# Mutating a minibinder against CheW

Our starting design is an 81-residue minibinder, modelled with its strands and loops lying against the chemotaxis protein CheW from Gammaproteobacteria.

The target sequence: METEPTTTLEQVLAERQTSSREIIDVDEPQTQLVIFRLFDRHFAFPGGSIREVINGTTDVFYVPGMHASVEGVMNLRGDIQSVLSLNGLLHLPDSDVQEPARAILLGSGAGIQTGIRIDQLLDVTEVAQSRLKPPLDSLPDHLKPLVSALLDFDGLPVTLLDLDLVLQAWQQHLP

The starting binder: MKKYDEYAVIIKDEEYGTIIFIIPDPKNPFNVAYFREDSEGNYYFRIYDILPGYGEDEEEKISKEEFEKKKKEYLEKAKKQ

The predicted pose of the binder on its target:
Amino acid sequence: METEPTTTLEQVLAERQTSSREIIDVDEPQTQLVIFRLFDRHFAFPGGSIREVINGTTDVFYVPGMHASVEGVMNLRGDIQSVLSLNGLLHLPDSDVQEPARAILLGSGAGIQTGIRIDQLLDVTEVAQSRLKPPLDSLPDHLKPLVSALLDFDGLPVTLLDLDLVLQAWQQHLP
Amino acid sequence: MKKYDEYAVIIKDEEYGTIIFIIPDPKNPFNVAYFREDSEGNYYFRIYDILPGYGEDEEEKISKEEFEKKKKEYLEKAKKQ
């Protein structure tokens, strides 16, 4: 790990003789976000929590007897990965299964790794940490323990979730 | 393979072959008996945790005889739940 917040200062200095068209705030820390939609709400996970984005057309096999939040399992290169729906935990209506942009985020947190069904992947991008605002006190009680920040992303209100806390809460609500 | 549909999940894949897993204890449904037959006729078994944390379990290549024996054993365990 570098001793500075980013390597962008060295990059900016190296690049300014080859390109003067880009301005980078090298003093401001950045965070990578995976921004997605569930139903009519927009969320994000920290990029470090997501290992892979999996095509929404991947076969998911229903497993009788598992909790309703478990959509099923998928074969990921010979390994079996669960696929979860977070809609219940987040108090959202069920998703429209015919939506063509649905994907699966393979994420890690709370000592587990699992797929997470999303309705649409919006972006994987870096944002300045100063753009992350504290959670509002008016957040519903079921969200407060899961939310680390709020963000305005191109006019969209985005709720940054902590995947460790989301998966801890999910495990605690299993029967 | 039809009778496995009641107690097992069967996944057929052209690259990885046939994967079968059985849930022997419905109170711990993420811990499964995992069976795989690849396209070259090799047989694999492991106890598999679908919610992987820091695990060291790896597929064990086994004989066809042991593969069929273990499938029968775990299928019987699942049926008795």

At the centre, the binder's Ile19, Phe21, Tyr34, Tyr48 and Ile50 gather around the target's Ile80. Binder Phe30 and Leu51 reach target Trp170, while binder Arg46 forms a salt bridge with target Asp79. Every structure and binding effect we discuss is computed, and none is an experimental finding.

Mutations are always in the binder, and each round is compared with the working design, our best so far.

## Round 1: Y16K and R46I

Tyr16, in a loop, rests against the target's Arg77 and Gly78, and Arg46, on strand 4, pairs with target Asp79. Changing them to lysine and isoleucine is predicted to weaken binding. Lys16 hydrogen-bonds to the Arg77 backbone, but Ile46 finds no lasting partner. The lost salt bridge and aromatic packing could both matter.

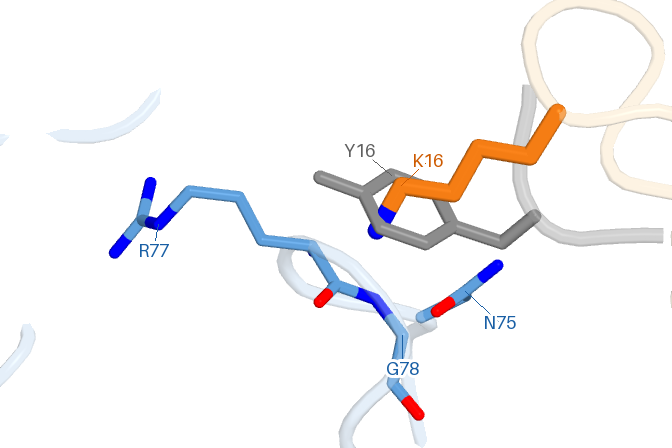
Y16K beside target Asn75, Arg77 and Gly78, with the old side chain gray, the new one orange and the target blue. Throughout, dashed lines are the polar contacts of just the one model drawn; the discussion ignores those that don't recur across predictions.

## Round 2: Y16F and I19G

Now Tyr16 loses its hydroxyl, and Ile19, which lies against target Ile80 from strand 2, loses its whole side chain. The result scores far below the working design. It has no reliable placement on the target, so we cannot read its contacts. Glycine may leave a cavity and loosen the strand, though we cannot separate the two mutations.

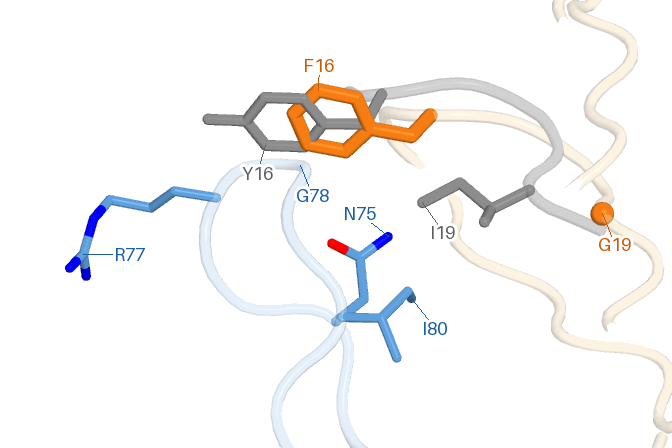
Y16F and I19G with target Asn75, Arg77, Gly78 and Ile80.

## Round 3: P52K

Pro52 sits in a loop against the target's Gln113. Lysine here is predicted to be beneficial, and this becomes the working design.

Lys52 itself only grazes target Gly111. But look at its neighbour: binder Leu51 gains a backbone-to-backbone hydrogen bond with Gln113, while binder Ile50 loses touch with target Ser82. Proline restricts the backbone, so removing it plausibly lets the loop settle into that bond.

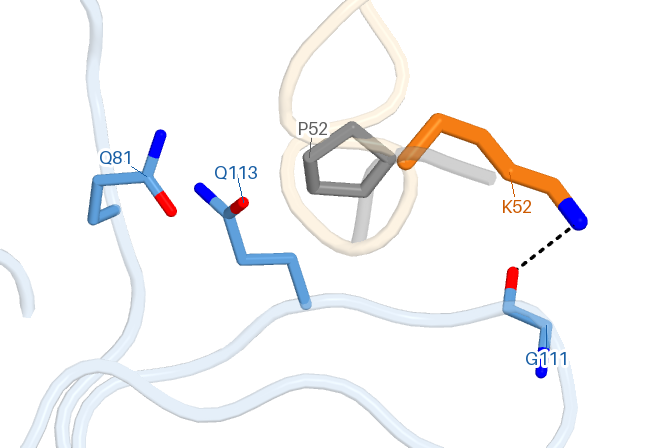
P52K with target Gln81, Gly111 and Gln113.

## Round 4: I19F and P29K

Ile19 now touches target Gly78 and Ile80, and the loop residue Pro29 leans on target Met66. With phenylalanine and lysine in their places, we get a poorer predicted binder.

Phe19 extends to target Asn75, and Lys29 hydrogen-bonds to the backbone of target Gly65. However, binder Tyr34 loses its hold on Gly78 and Ile80, and the Arg46 salt bridge disappears. Perhaps the larger ring crowds its neighbours, although Lys29 may also contribute.

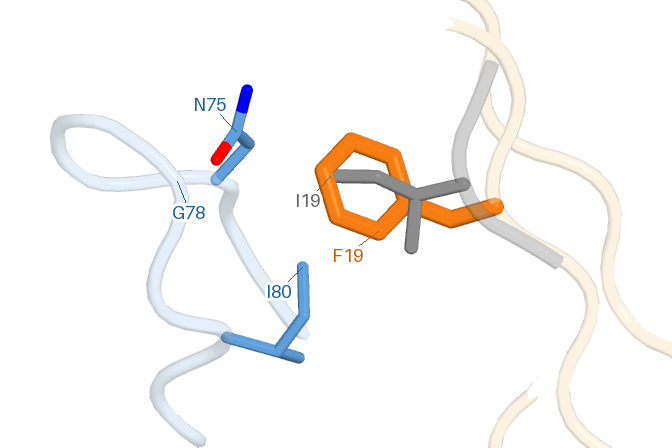
I19F with target Asn75, Gly78 and Ile80.

## Round 5: V9L and Y54N

Val9, on strand 1, contacts target Val63, while Tyr54, in a loop, just brushes target Gln113. Together, leucine and asparagine are predicted to be neutral, and we keep the working design. Leu9 trades Val63 for target Phe61, and Asn54 makes glancing contact with target Asp79. One hydrophobic contact seems to stand in for another.

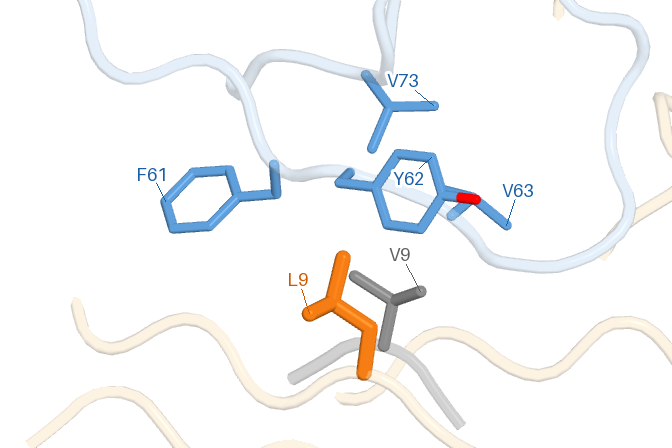
V9L with target Phe61, Tyr62, Val63 and Val73.

## Round 6: R46N and L51I

Arg46, the partner of target Asp79, becomes asparagine. Leu51, which nestles against target Ile112 and Trp170 and bonds to the Gln113 backbone, becomes isoleucine. The pair is predicted to weaken binding greatly.

Ile51 keeps those contacts, whereas the short, neutral Asn46 holds nothing consistently. The salt bridge is the visible loss, but isoleucine branches closer to the backbone and may also fit less well.

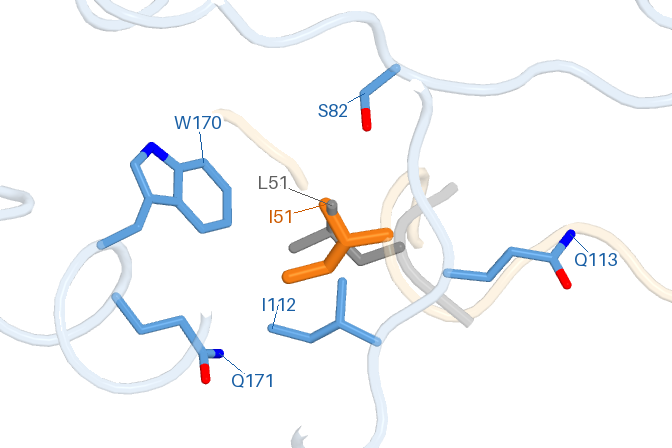
L51I with target Ser82, Ile112, Gln113 and Trp170.

## Round 7: Y48F and L51I

Here the same mutation of Leu51, beside target Ile112 and Trp170, accompanies one at Tyr48, which hydrogen-bonds from strand 4 to the backbone of target Ile80. This combination is predicted to be strongly deleterious.

Without a hydroxyl, Phe48 loses that bond and only skims Ile80. Ile51 again keeps its contacts. The missing bond is a likely cause, yet both large drops involving L51I leave that mutation under suspicion too.

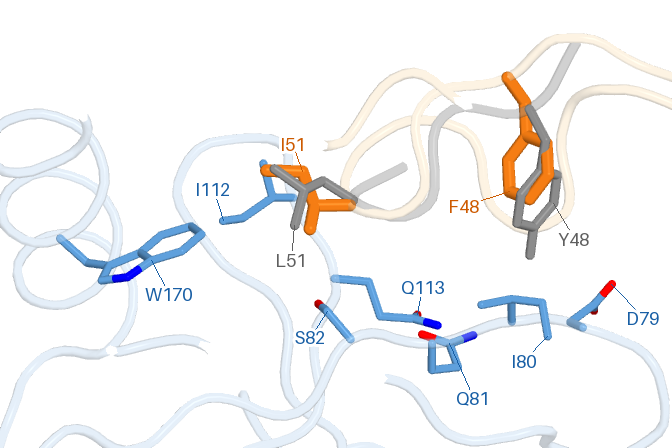
L51I and Y48F with target Ile80, Ile112, Gln113 and Trp170.

## Round 8: I19V

We shorten Ile19, against target Gly78 and Ile80, by a single carbon. The variant scores below the working design. Val19 still meets Ile80 but no longer reaches Gly78. Alongside the glycine and phenylalanine variants, this suggests a space that isoleucine fills well.

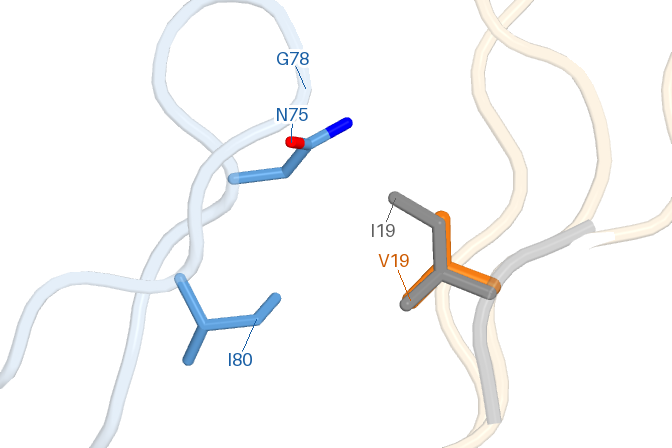
I19V with target Asn75, Gly78 and Ile80.

## Round 9: F30R and Y54R

Phe30 reaches from its loop to the target's Met66, Val70 and Trp170, whereas Tyr54 has only its light contact with target Gln113. Making both arginine gives a poorer predicted binder.

Arg54 gains a salt bridge with target Asp79, but Arg30 leaves the hydrophobic patch and merely grazes target Ile112 and Gln171. The new charge pair probably cannot repay the lost packing.

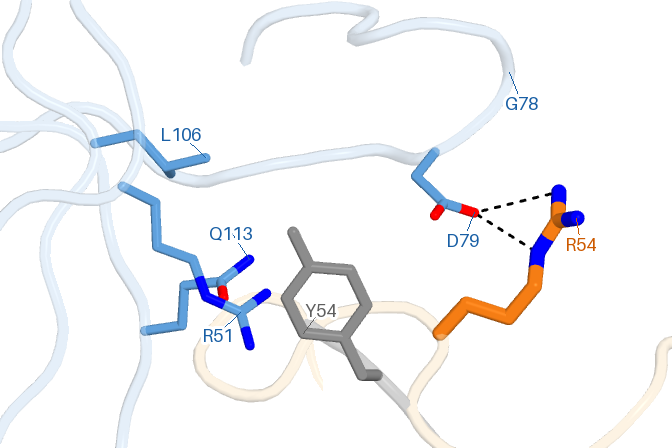
Y54R with target Gly78, Asp79 and Gln113.

## Round 10: R46Y

Arg46, paired with target Asp79, now changes alone, to tyrosine. The mutation is predicted to be deleterious. Tyr46 makes no persistent contact, and gains elsewhere, such as binder Tyr4 meeting target Tyr62 and Pro64, do not compensate. Every neutral replacement here has forfeited the salt bridge, which argues for a positive charge.

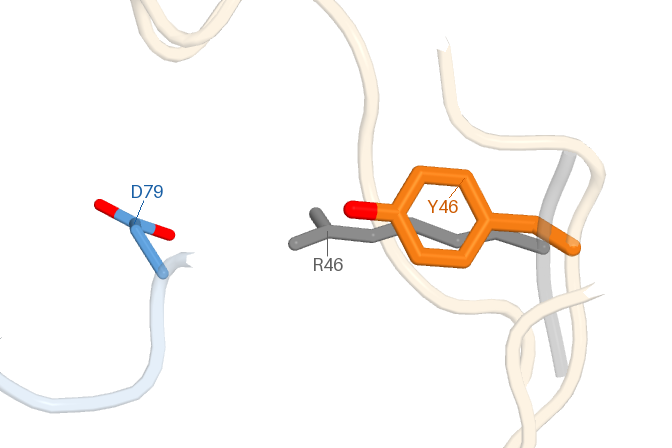
R46Y with target Asp79.

## Round 11: F30Q

Glutamine takes the place of Phe30 in the patch formed by target Met66, Val70 and Trp170. We see a poorer predicted binder.

Gln30 only brushes target Met66 and Leu174, and the binder shifts position. Its Ile19 comes away from target Gly78 and Ile80, and its Phe21 from target Val73. As with arginine, a polar group seems ill suited to this greasy surface, where the ring may anchor the whole arrangement.

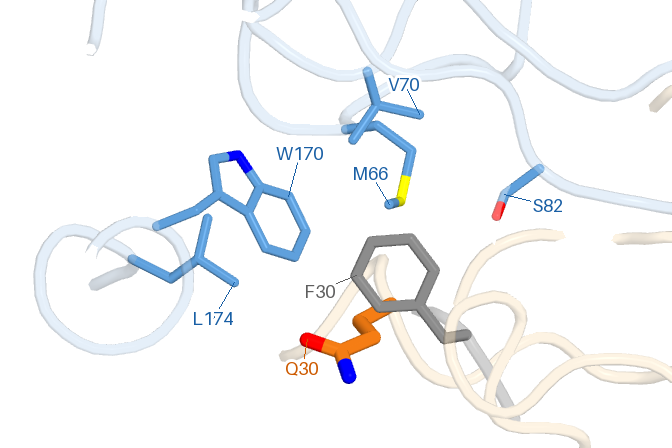
F30Q with target Met66, Val70, Trp170 and Leu174.

## Round 12: D13K and I50V

Both positions lie in loops: Asp13 hydrogen-bonds to target Asn75, and Ile50 presses against target Ile80. With lysine and valine, the design scores far below the working design.

Lys13 gives up the bond and hardly touches target Asp59. Val50 contacts target Ser82 instead of Ile80, and binder Ile19 loses Gly78 and Ile80. The central cluster appears to loosen, though either mutation could be responsible.

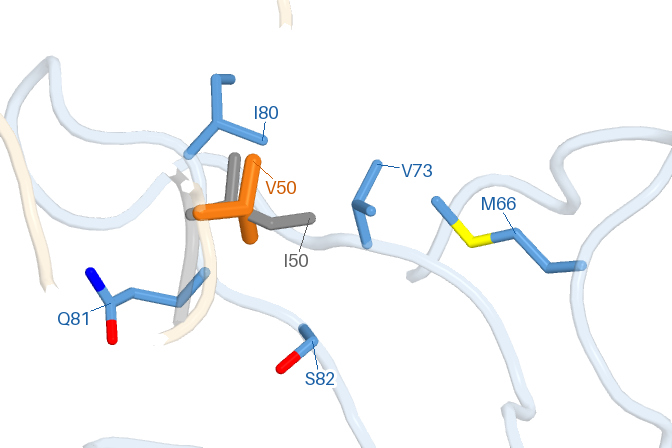
I50V with target Val73, Ile80 and Ser82.

## Round 13: L51V

Leu51, against target Ile112 and Trp170, shrinks to valine. This is predicted to weaken binding. Val51 retains Trp170 and the backbone bond to target Gln113, but loses Ile112. Since isoleucine also appears only in poorer variants, leucine's shape may matter as well as its reach.

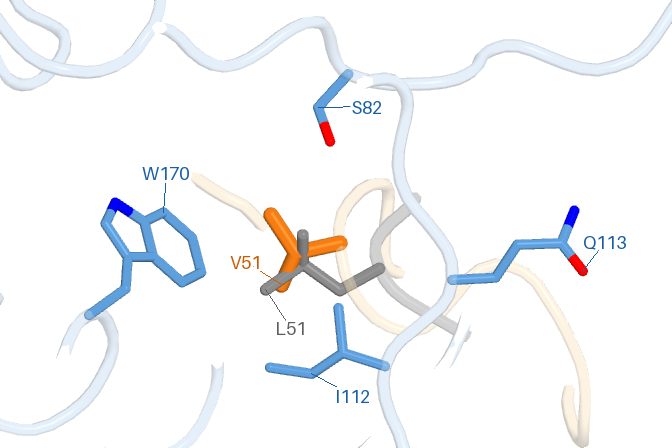
L51V with target Ser82, Ile112, Gln113 and Trp170.

## Round 14: F21Y

Phe21, on strand 2, lies against target Val73 and Ile80. Adding a hydroxyl is predicted to be deleterious. Tyr21 keeps both partners and even adds target Val63, so the contacts alone do not explain the result. Burying a polar group among hydrocarbon side chains may be the cost.

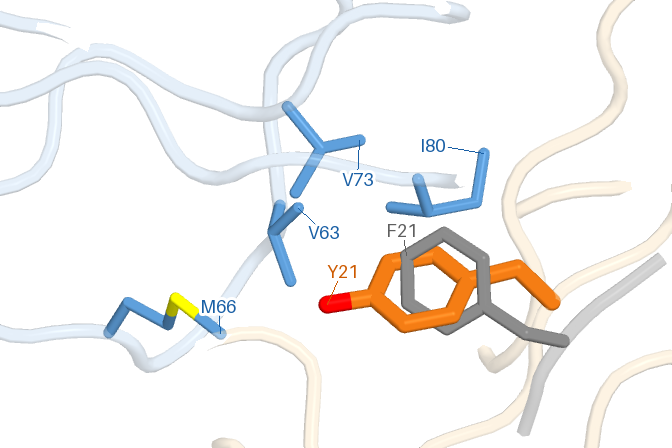
F21Y with target Val63, Met66, Val73 and Ile80.

## Round 15: F21L and F67Y

Phe21, beside target Val73 and Ile80, becomes leucine, and Phe67, in helix 2 with no lasting target contact, becomes tyrosine. The pair is predicted to strengthen binding, so we carry both into the working design.

Leu21 touches only Ile80, and Tyr67 stays out of the interface. Binder Tyr16 gains a hydrogen bond to the backbone of target Arg77, while binder Ile19 loses target Gly78. A smaller nonpolar residue may let the surfaces settle, but the contacts offer no clear explanation, and neither mutation is tested alone.

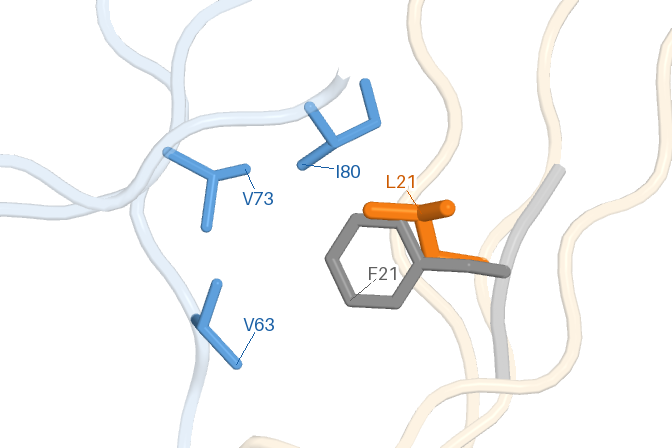
F21L with target Val63, Val73 and Ile80.

## The resulting design

The best design overall combines P52K, F21L and F67Y. It is a far better predicted binder than the start, with a confidently modelled interface.

Its sequence: MKKYDEYAVIIKDEEYGTIILIIPDPKNPFNVAYFREDSEGNYYFRIYDILKGYGEDEEEKISKEEYEKKKKEYLEKAKKQ

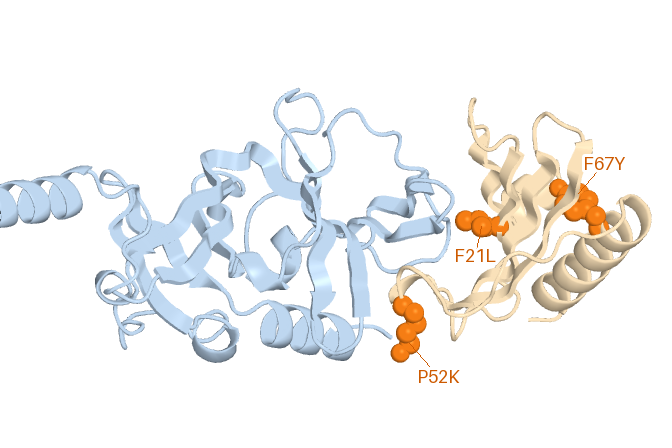
The whole final complex, with the target pale blue, the binder pale orange and the side chains that differ from the start as orange spheres.

## What CheW wants from a binder

The predictions favor well-fitted hydrophobic side chains around the target's Ile80: isoleucine at binder position 19 and, less certainly, isoleucine at 50 and leucine at 21. Toward target Trp170, they favor phenylalanine at binder position 30 and leucine at 51.

Among polar contacts, they favor binder Arg46 opposite target Asp79, and a loop that lets binder Leu51 bond to the backbone of target Gln113, as it does with lysine at 52. Binder Tyr16, Tyr34 and Tyr48 bond to the target's backbone, and binder Asp13 to its Asn75. These look worth keeping, although none is tested alone.

Binder positions 9 and 54 appear more tolerant. The predictions argue against polar groups at 21 or 30, valine at 19 or 51, a neutral residue at 46 and proline at 52, and against gaining new contacts at the expense of the central ones.